Interviewer: The target is a DUF1398 domain-containing protein: MSKAIENLAAAQKHAIANRPKVGGFPYLAEALRRAGVIRNLWFLPACQSLYLTNDGPVVSQGTPLVAGTTDVPAFDRDALISALRTDQAGQSTFPEFLAASWRAGVLRYDVDFAARTVAYYGCNGEEYVESYPAVEIEF

The starting minibinder is: MTTVDPATATPRERALAVAEEMLRRAARGDQFAWNDLFYMAFPRGDPDPELAEEILDRMQEVQDRQ

Predicted complex (target, then binder):
């Protein structure tokens, strides 16, 4: 097991053990950033997750959303925003969010832990970017 | 394995069913299932803190047995 895999797992364990009463993604993101995680990239429809860290890359392969050959949906910014707001309101699971993002034409999204942004990309240079807040936490 | 009826399941019930399956897979060493649990336990918006807390407690139990 590489140092990058071990450090990522340790950062995740620390986030669970030391979580604040009010947490969510901004807390997890800051815990990962402090552990040296630079970016997290998600590739759709393959559902592959790549962490870029100061100790090297880590990739995880999930369950693809499609089998065989299929058309790529056109990028639909309004559908993507609808999927995001649905998930942020607690009205979808994470797998449902990934499927909705794919149906909205997202091929990749990138979390930048330093910038505190999530950028969503279609196949023709389309981009939609959101920010998440900094957190004030004590470890 | 417990399933929910998708015709009547609330978002919370669907999330719990997914989390239960991911927890079973994670207990058997499935790293992707473990990663999915993190996104469910640390959601954007924090709309259901009690659900997130239950998922986190269960993840801690899995870790403690590893």
């Amino acid at each position: 097991m590489s140092k990058a895999i071990e450090n990522l797992a340790a950062a995740q364990k620390h986030a669970i053990a030391n979580r604040p009463k009010v947490g969510g993604f901004p807390y997890l993101a800051e815990a990962l950033r402090r552990a040296g995680v630079i970016r997290n990239l998600w590739f759709l429809p393959a559902c592959q997750s790549l962490y870029l860290t100061n100790d090297g890359p880590v990739v995880s392969q999930g369950t693809p959303l499609v089998a065989g050959t299929t058309d790529v949906p056109a990028f639909d910014r309004d559908a993507l925003i609808s999927a995001l707001r649905t998930d942020q309101a607690g009205q979808s699971t994470f797998p449902e969010f990934l499927a909705a993002s794919w149906r909205a034409g997202v091929l990749r999204y990138d979390v930048d832990f330093a910038a505190r942004t999530v950028a969503y990309y279609g196949c023709n240079g389309e981009e939609y970017v959101e920010s998440y807040p900094a957190v004030e936490i004590e470890f | 394995m417990t399933t929910v009826d998708p015709a009547t399941a609330t978002p919370r019930e669907r999330a719990l069913a997914v989390a239960e399956e991911m927890l079973r897979r994670a207990a058997r060493g499935d790293q992707f299932a473990w990663n999915d649990l993190f996104y469910m336990a640390f959601p954007r918006g924090d709309p259901d803190p009690e659900l997130a807390e239950e998922i986190l407690d269960r993840m801690q139990e899995v870790q403690d047995r590893q």

Designer: All structures and outcomes here are computed predictions, with no measurements behind them.

Interviewer: Does Arg44 to Asp, in a binder loop, leave affinity intact?

Designer: No, predicted affinity drops. Arg44 rests against target Phe25, hydrogen-bonds to Tyr120 and forms a salt bridge with Glu130. The mutant cannot be placed reliably, perhaps because aspartate is shorter and would repel that glutamate.

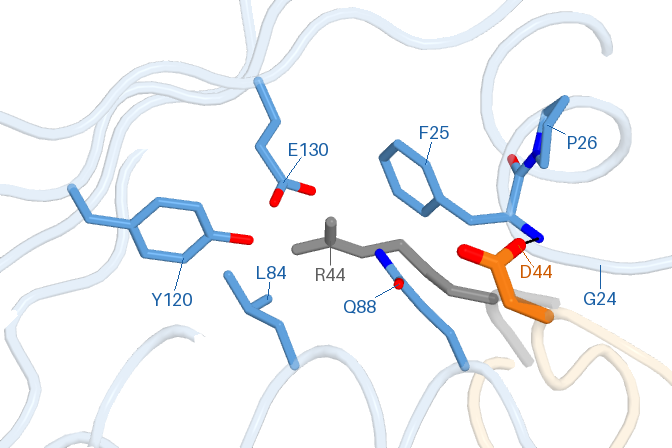
Binder Arg44 to Asp, with the old side chain gray, the new one orange and target residues, including Phe25, Tyr120 and Glu130, blue. Only one of the repeated predictions is pictured each time, with dashes for its possible hydrogen bonds; the discussion ignores those that don't recur across predictions.

Interviewer: Would Ala15 to Arg, in the first helix, strengthen the binder's grip?

Designer: Yes, it strengthens predicted binding. Alanine only grazes target Thr93, whereas arginine lies against Gly90, Ser92 and Thr93, so its length probably helps it reach this loop. This mutant becomes the parent sequence.

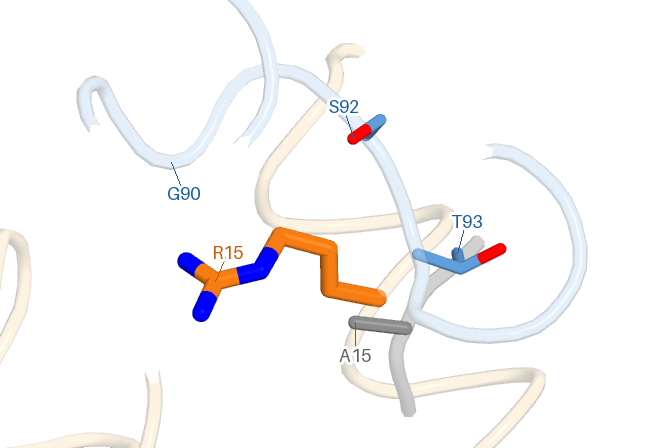
Binder Ala15 to Arg, with target Gly90, Ser92 and Thr93.

Interviewer: Do Arg15 to Pro and Arg25 to Met, together in that helix, weaken or strengthen binding?

Designer: They weaken predicted binding greatly, leaving no dependable pose. Binder Arg15 lay along the target loop, while Arg25 only brushed target Thr63. Proline may disrupt the helix, but the mutations' effects cannot be separated.

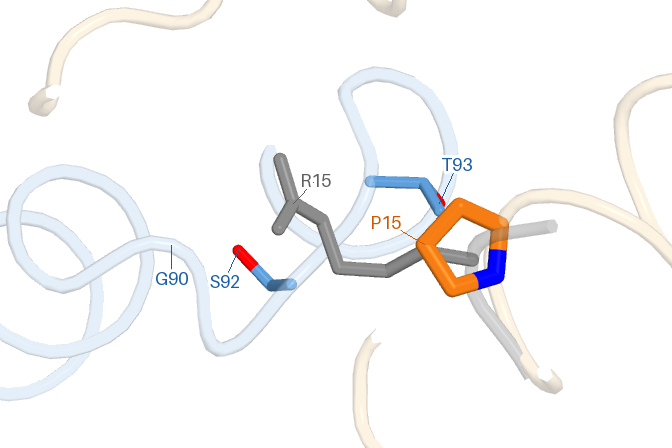
Binder Arg15 to Pro, with target Gly90, Ser92 and Thr93.

Interviewer: Gain, loss or no change from Asp46 to Tyr, in the binder's loop?

Designer: A large predicted loss. Aspartate sits against target Gly24, and the mutant's placement is uncertain. A bulky ring may not fit so near the target's backbone.

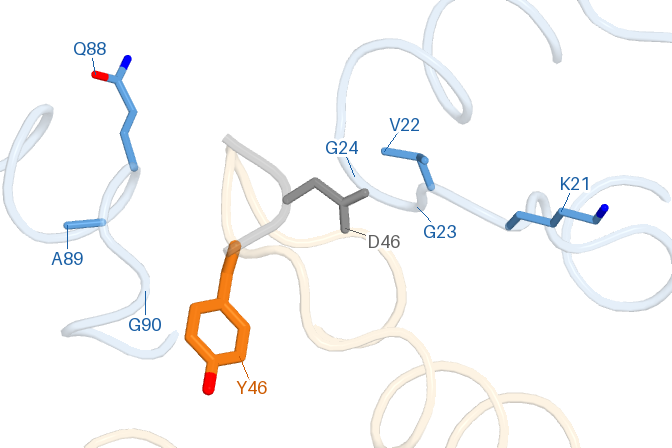
Binder Asp46 to Tyr, with target Lys21, Gly24 and Gln88.

Interviewer: Is the neighbouring Gly45 to Gln mutant a stronger or weaker binder than the parent sequence?

Designer: A far weaker one, by prediction. Glycine just skims target Gln88, and glutamine yields no reliable complex. The loop may need backbone angles that glycine adopts most easily.

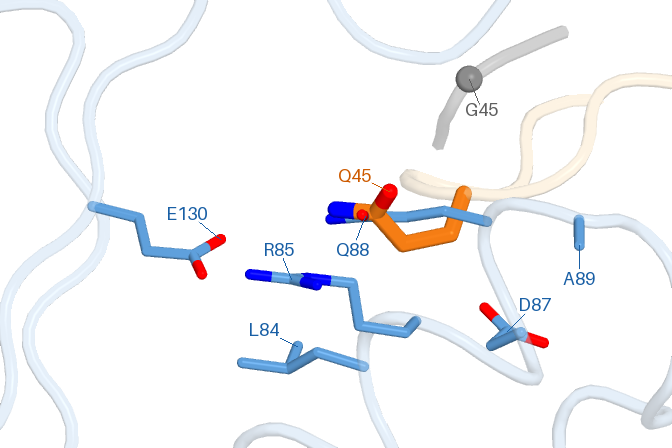
Binder Gly45 to Gln, overlaid on the earlier pose, with target Leu84, Gln88 and Glu130.

Interviewer: How does Tyr39 to Glu, in the binder's second helix, compare with the parent sequence?

Designer: It is predicted to outperform it. Tyrosine hydrogen-bonds to target Asn40 and Tyr51 and touches Trp42 and Phe94; glutamate keeps only Phe94. Those losses don't explain the improvement, though the helix may settle better: binder Phe32 gains target Cys47, and binder Asn35 gains target Trp42 and a hydrogen bond to Ser49. Glu39 is carried forward.

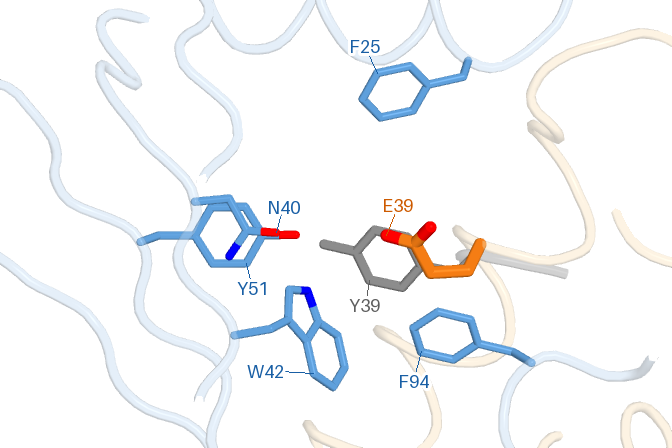
Binder Tyr39 to Glu, with target Asn40, Trp42, Tyr51 and Phe94.

Interviewer: Do Phe38 to Leu and Leu56 to Ala, in the binder's second and third helices, leave affinity intact?

Designer: No, predicted affinity actually rises sharply. Leu38 retains target Gln12 and Leu28, Ala56 retains target Arg19, and both give up target Ile16. Binder Phe42 now meets Ile16 and Arg19, and binder Gln60 hydrogen-bonds to that arginine. Smaller side chains may let their neighbours approach, though neither mutation can be credited alone. Both enter the parent sequence.

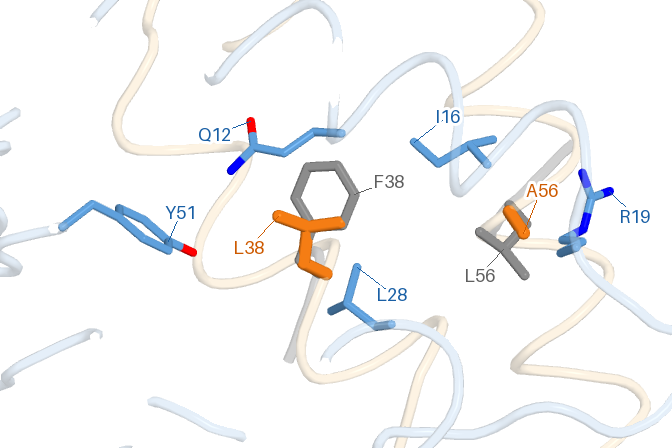
Binder Phe38 to Leu and Leu56 to Ala, with target Gln12, Ile16, Arg19 and Leu28.

Interviewer: Would Phe42 to Trp, in the loop, tighten the binder's hold?

Designer: No, it weakens the predicted hold. Tryptophan keeps phenylalanine's contacts, including target Ile16, Tyr27, Leu28 and a backbone hydrogen bond with Phe25, and adds Ala15. But target Arg19 loses its salt bridges to binder Glu53 and Asp57 and its hydrogen bond to Gln60, bonding instead to the backbone of binder Ala41. The larger ring may displace that arginine.

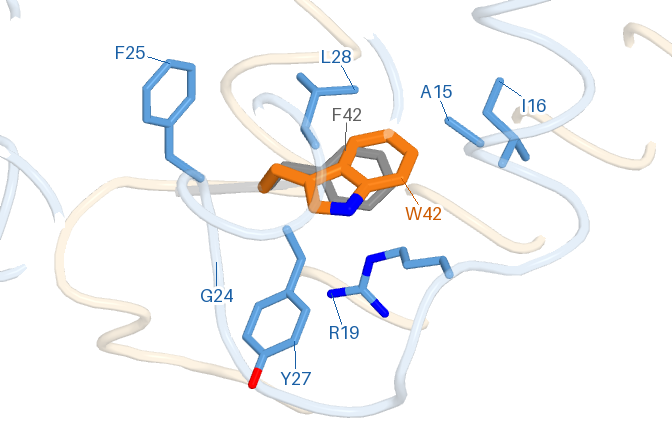
Binder Phe42 to Trp, with target Ala15, Ile16, Arg19 and Tyr27.

Interviewer: Does Asp64 to Tyr, in the binder's third helix, weaken or strengthen binding?

Designer: It weakens modelled binding severely. Aspartate lightly touches target Lys13, while tyrosine finds no lasting partner. Losing a negative charge near lysine might matter, but the contacts don't explain so large a drop.

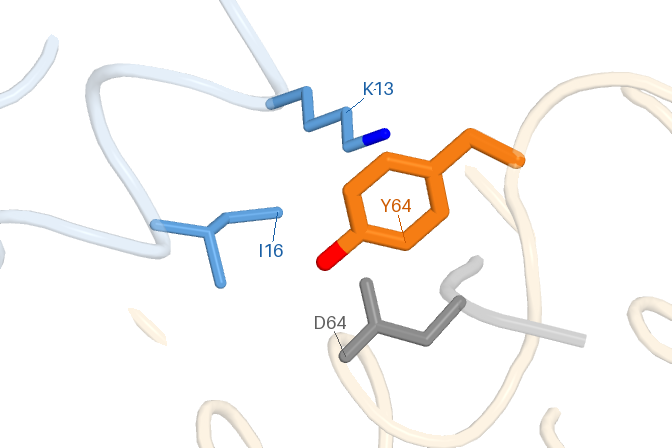
Binder Asp64 to Tyr, with the old binder overlaid on the new pose beside target Lys13 and Ile16.

Interviewer: Gain, loss or no change from binder Leu38 to Val?

Designer: A predicted loss. Valine still touches target Gln12 and Leu28, but binder Asn35 loses target Trp42, and binder Glu53 and Ala56 lose target Arg19. Valine branches near the backbone and suits helices less well, which may outweigh the contacts gained elsewhere.

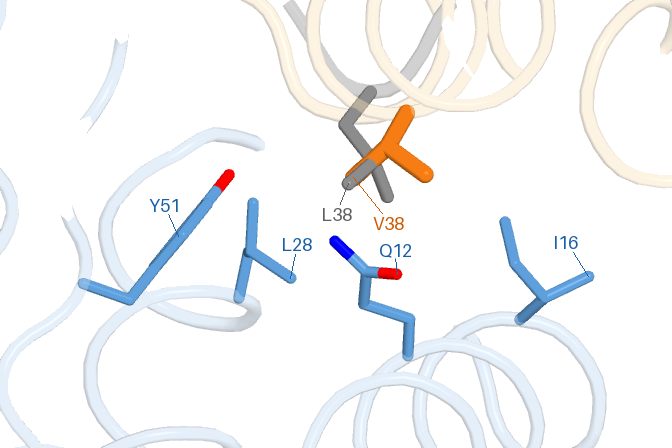
Binder Leu38 to Val, with target Gln12, Ile16 and Leu28.

Interviewer: Which better describes Asp36 to Gln, in the second helix: a stronger binder or a weaker one?

Designer: A stronger binder, as computed. Aspartate scarcely reaches target Phe94 and Pro95, whereas glutamine settles against Trp42 and Phe94. A longer, uncharged side chain probably suits these aromatic rings. Binder Phe32 also picks up target Cys47 and Gln48. Gln36 joins the parent sequence.

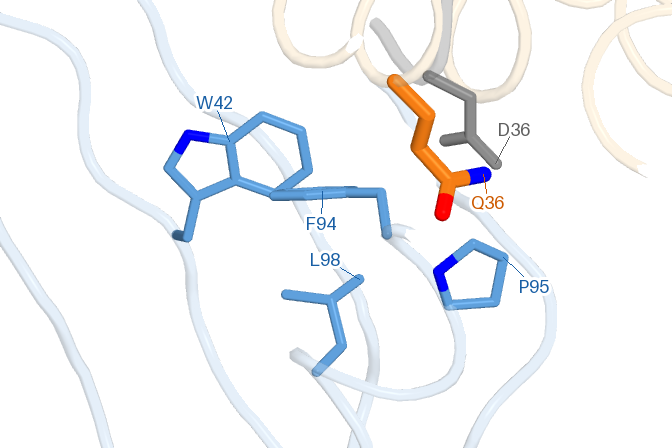
Binder Asp36 to Gln, with target Trp42, Phe94 and Pro95.

Interviewer: Evaluate Asp57 to Trp, in the binder's third helix, against the parent sequence.

Designer: It is expected to underperform badly. Asp57 has no persistent target contact in this parent sequence, yet the mutant has no trustworthy pose. The contacts leave that unexplained.

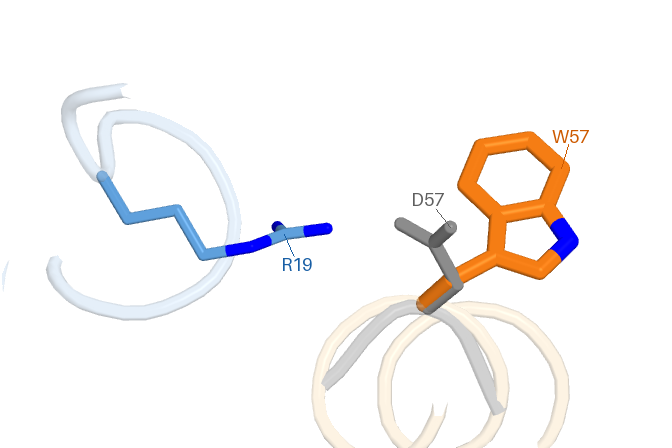
Binder Asp57 to Trp, overlaid on the earlier pose, with target Arg19.

Interviewer: Does binder Ala56 to Gly preserve affinity?

Designer: No, predicted affinity falls steeply. Alanine's methyl group rests on target Arg19, while glycine holds no stable contact. The binder shifts, its Gln31 losing target Ser60 and its Phe32 losing target Gln48 and Ser49. Glycine may also loosen the helix.

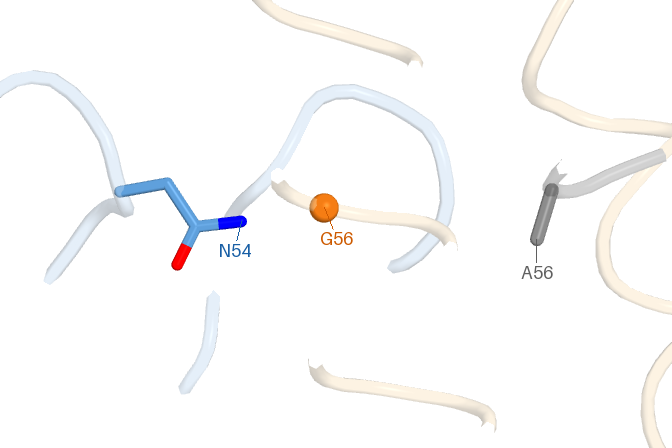
Binder Ala56 to Gly, with the old binder overlaid on the new pose and target Asn54 shown.

Interviewer: Would Trp34 to Thr with Gln63 to Phe, in the second and third helices, strengthen the binder's grip?

Designer: No, the predicted grip is much weaker. Trp34 hydrogen-bonded to target Gln12 and leaned on Ile16, while Gln63 met target Lys13. The mutant has no convincing placement. Threonine may be too short to replace tryptophan, but either mutation could be responsible.

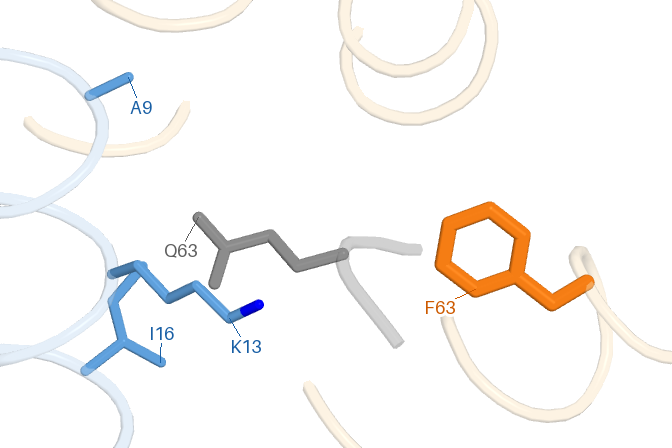
Binder Gln63 to Phe, overlaid on the earlier pose, with target Ala9, Lys13 and Ile16.

Interviewer: Do binder Arg15 to Lys and Arg44 to Lys together weaken or strengthen binding?

Designer: They greatly weaken computed binding, and the pose becomes uncertain. Arg15 hydrogen-bonded to the backbone of target Gly90, and Arg44 engaged target Phe25, Val118, Tyr120 and Glu130. Lysine preserves the charge, so arginine's reach or its flat, hydrogen-bonding tip probably matters at one or both positions.

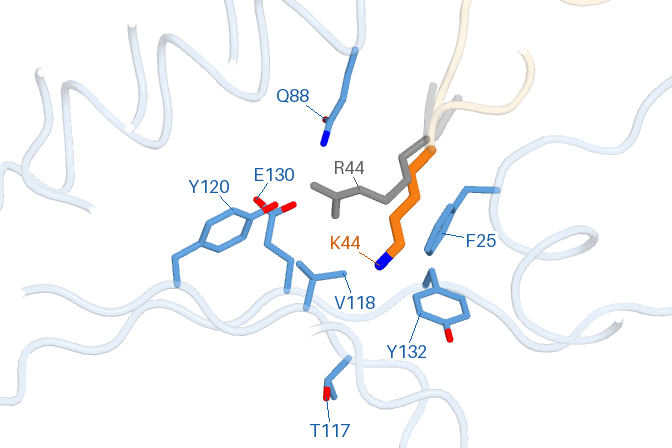
Binder Arg44 to Lys, overlaid on the earlier pose, with target Phe25, Val118, Tyr120 and Glu130.

Interviewer: Gain, loss or no change from Arg14 to Trp, in the binder's first helix, with Arg44 to Pro?

Designer: A heavy predicted loss, with no reliable complex. Arg14 made a hydrogen bond to the backbone of target Gln91 and a salt bridge with Glu96, and Arg44 paired with target Glu130. Neither replacement can form a salt bridge, though each one's share of the loss is unknown.

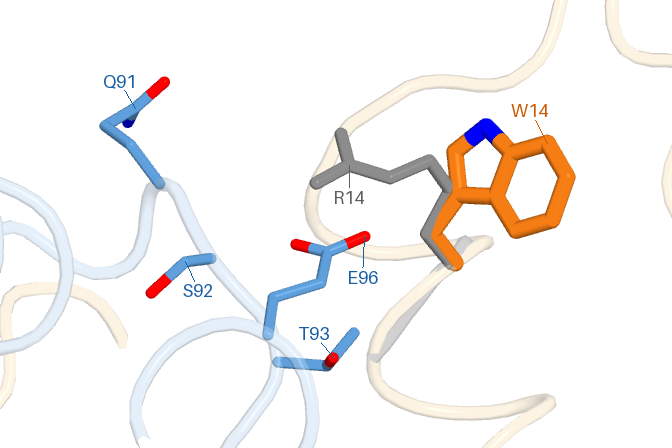
Binder Arg14 to Trp, overlaid on the earlier pose, with target Gln91 and Glu96.

Interviewer: Which design ranks highest overall?

Designer: The one combining Ala15 to Arg, Asp36 to Gln, Phe38 to Leu, Tyr39 to Glu and Leu56 to Ala. It is predicted to bind far better than the start, with a confidently modelled interface.

Its sequence is: MTTVDPATATPRERRLAVAEEMLRRAARGDQFAWNQLLEMAFPRGDPDPELAEEIADRMQEVQDRQ

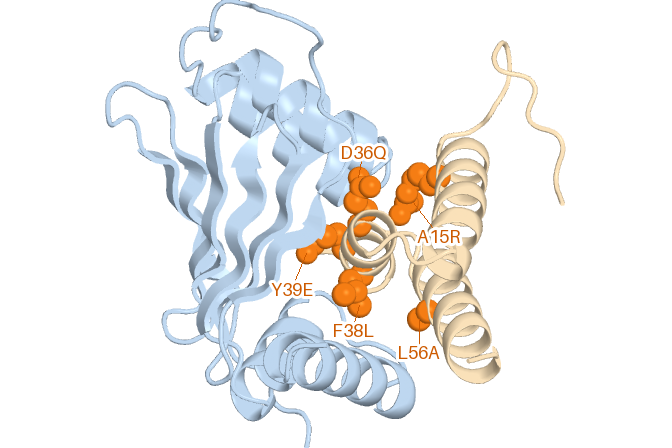
The whole final complex, with the target pale blue, the binder pale orange and side chains that differ from the start as orange spheres.

Interviewer: What does this target want from a binder?

Designer: The predictions favor arginines at binder positions 14, 15 and 44, facing target Glu96, the loop around Gly90, and Glu130 respectively, although Arg14 is never changed alone. Against target Trp42 and Phe94, they favor the long, flexible side chains of binder Gln36 and Glu39, with the ring of binder Phe32 also covering Trp42.

Around target Gln12, Ile16, Arg19 and Leu28, fit seems to matter more than bulk. Binder Trp34 and Phe42 supply aromatic contacts, and the combination of Leu38 and a small Ala56 ranks best.

The predictions argue against aspartate at binder position 44, valine at 38, tryptophan at 42 and glycine at 56. They also disfavor the larger replacements tried at binder Gly45, Asp46, Asp57 and Asp64, so a position with little target contact is not necessarily free to change.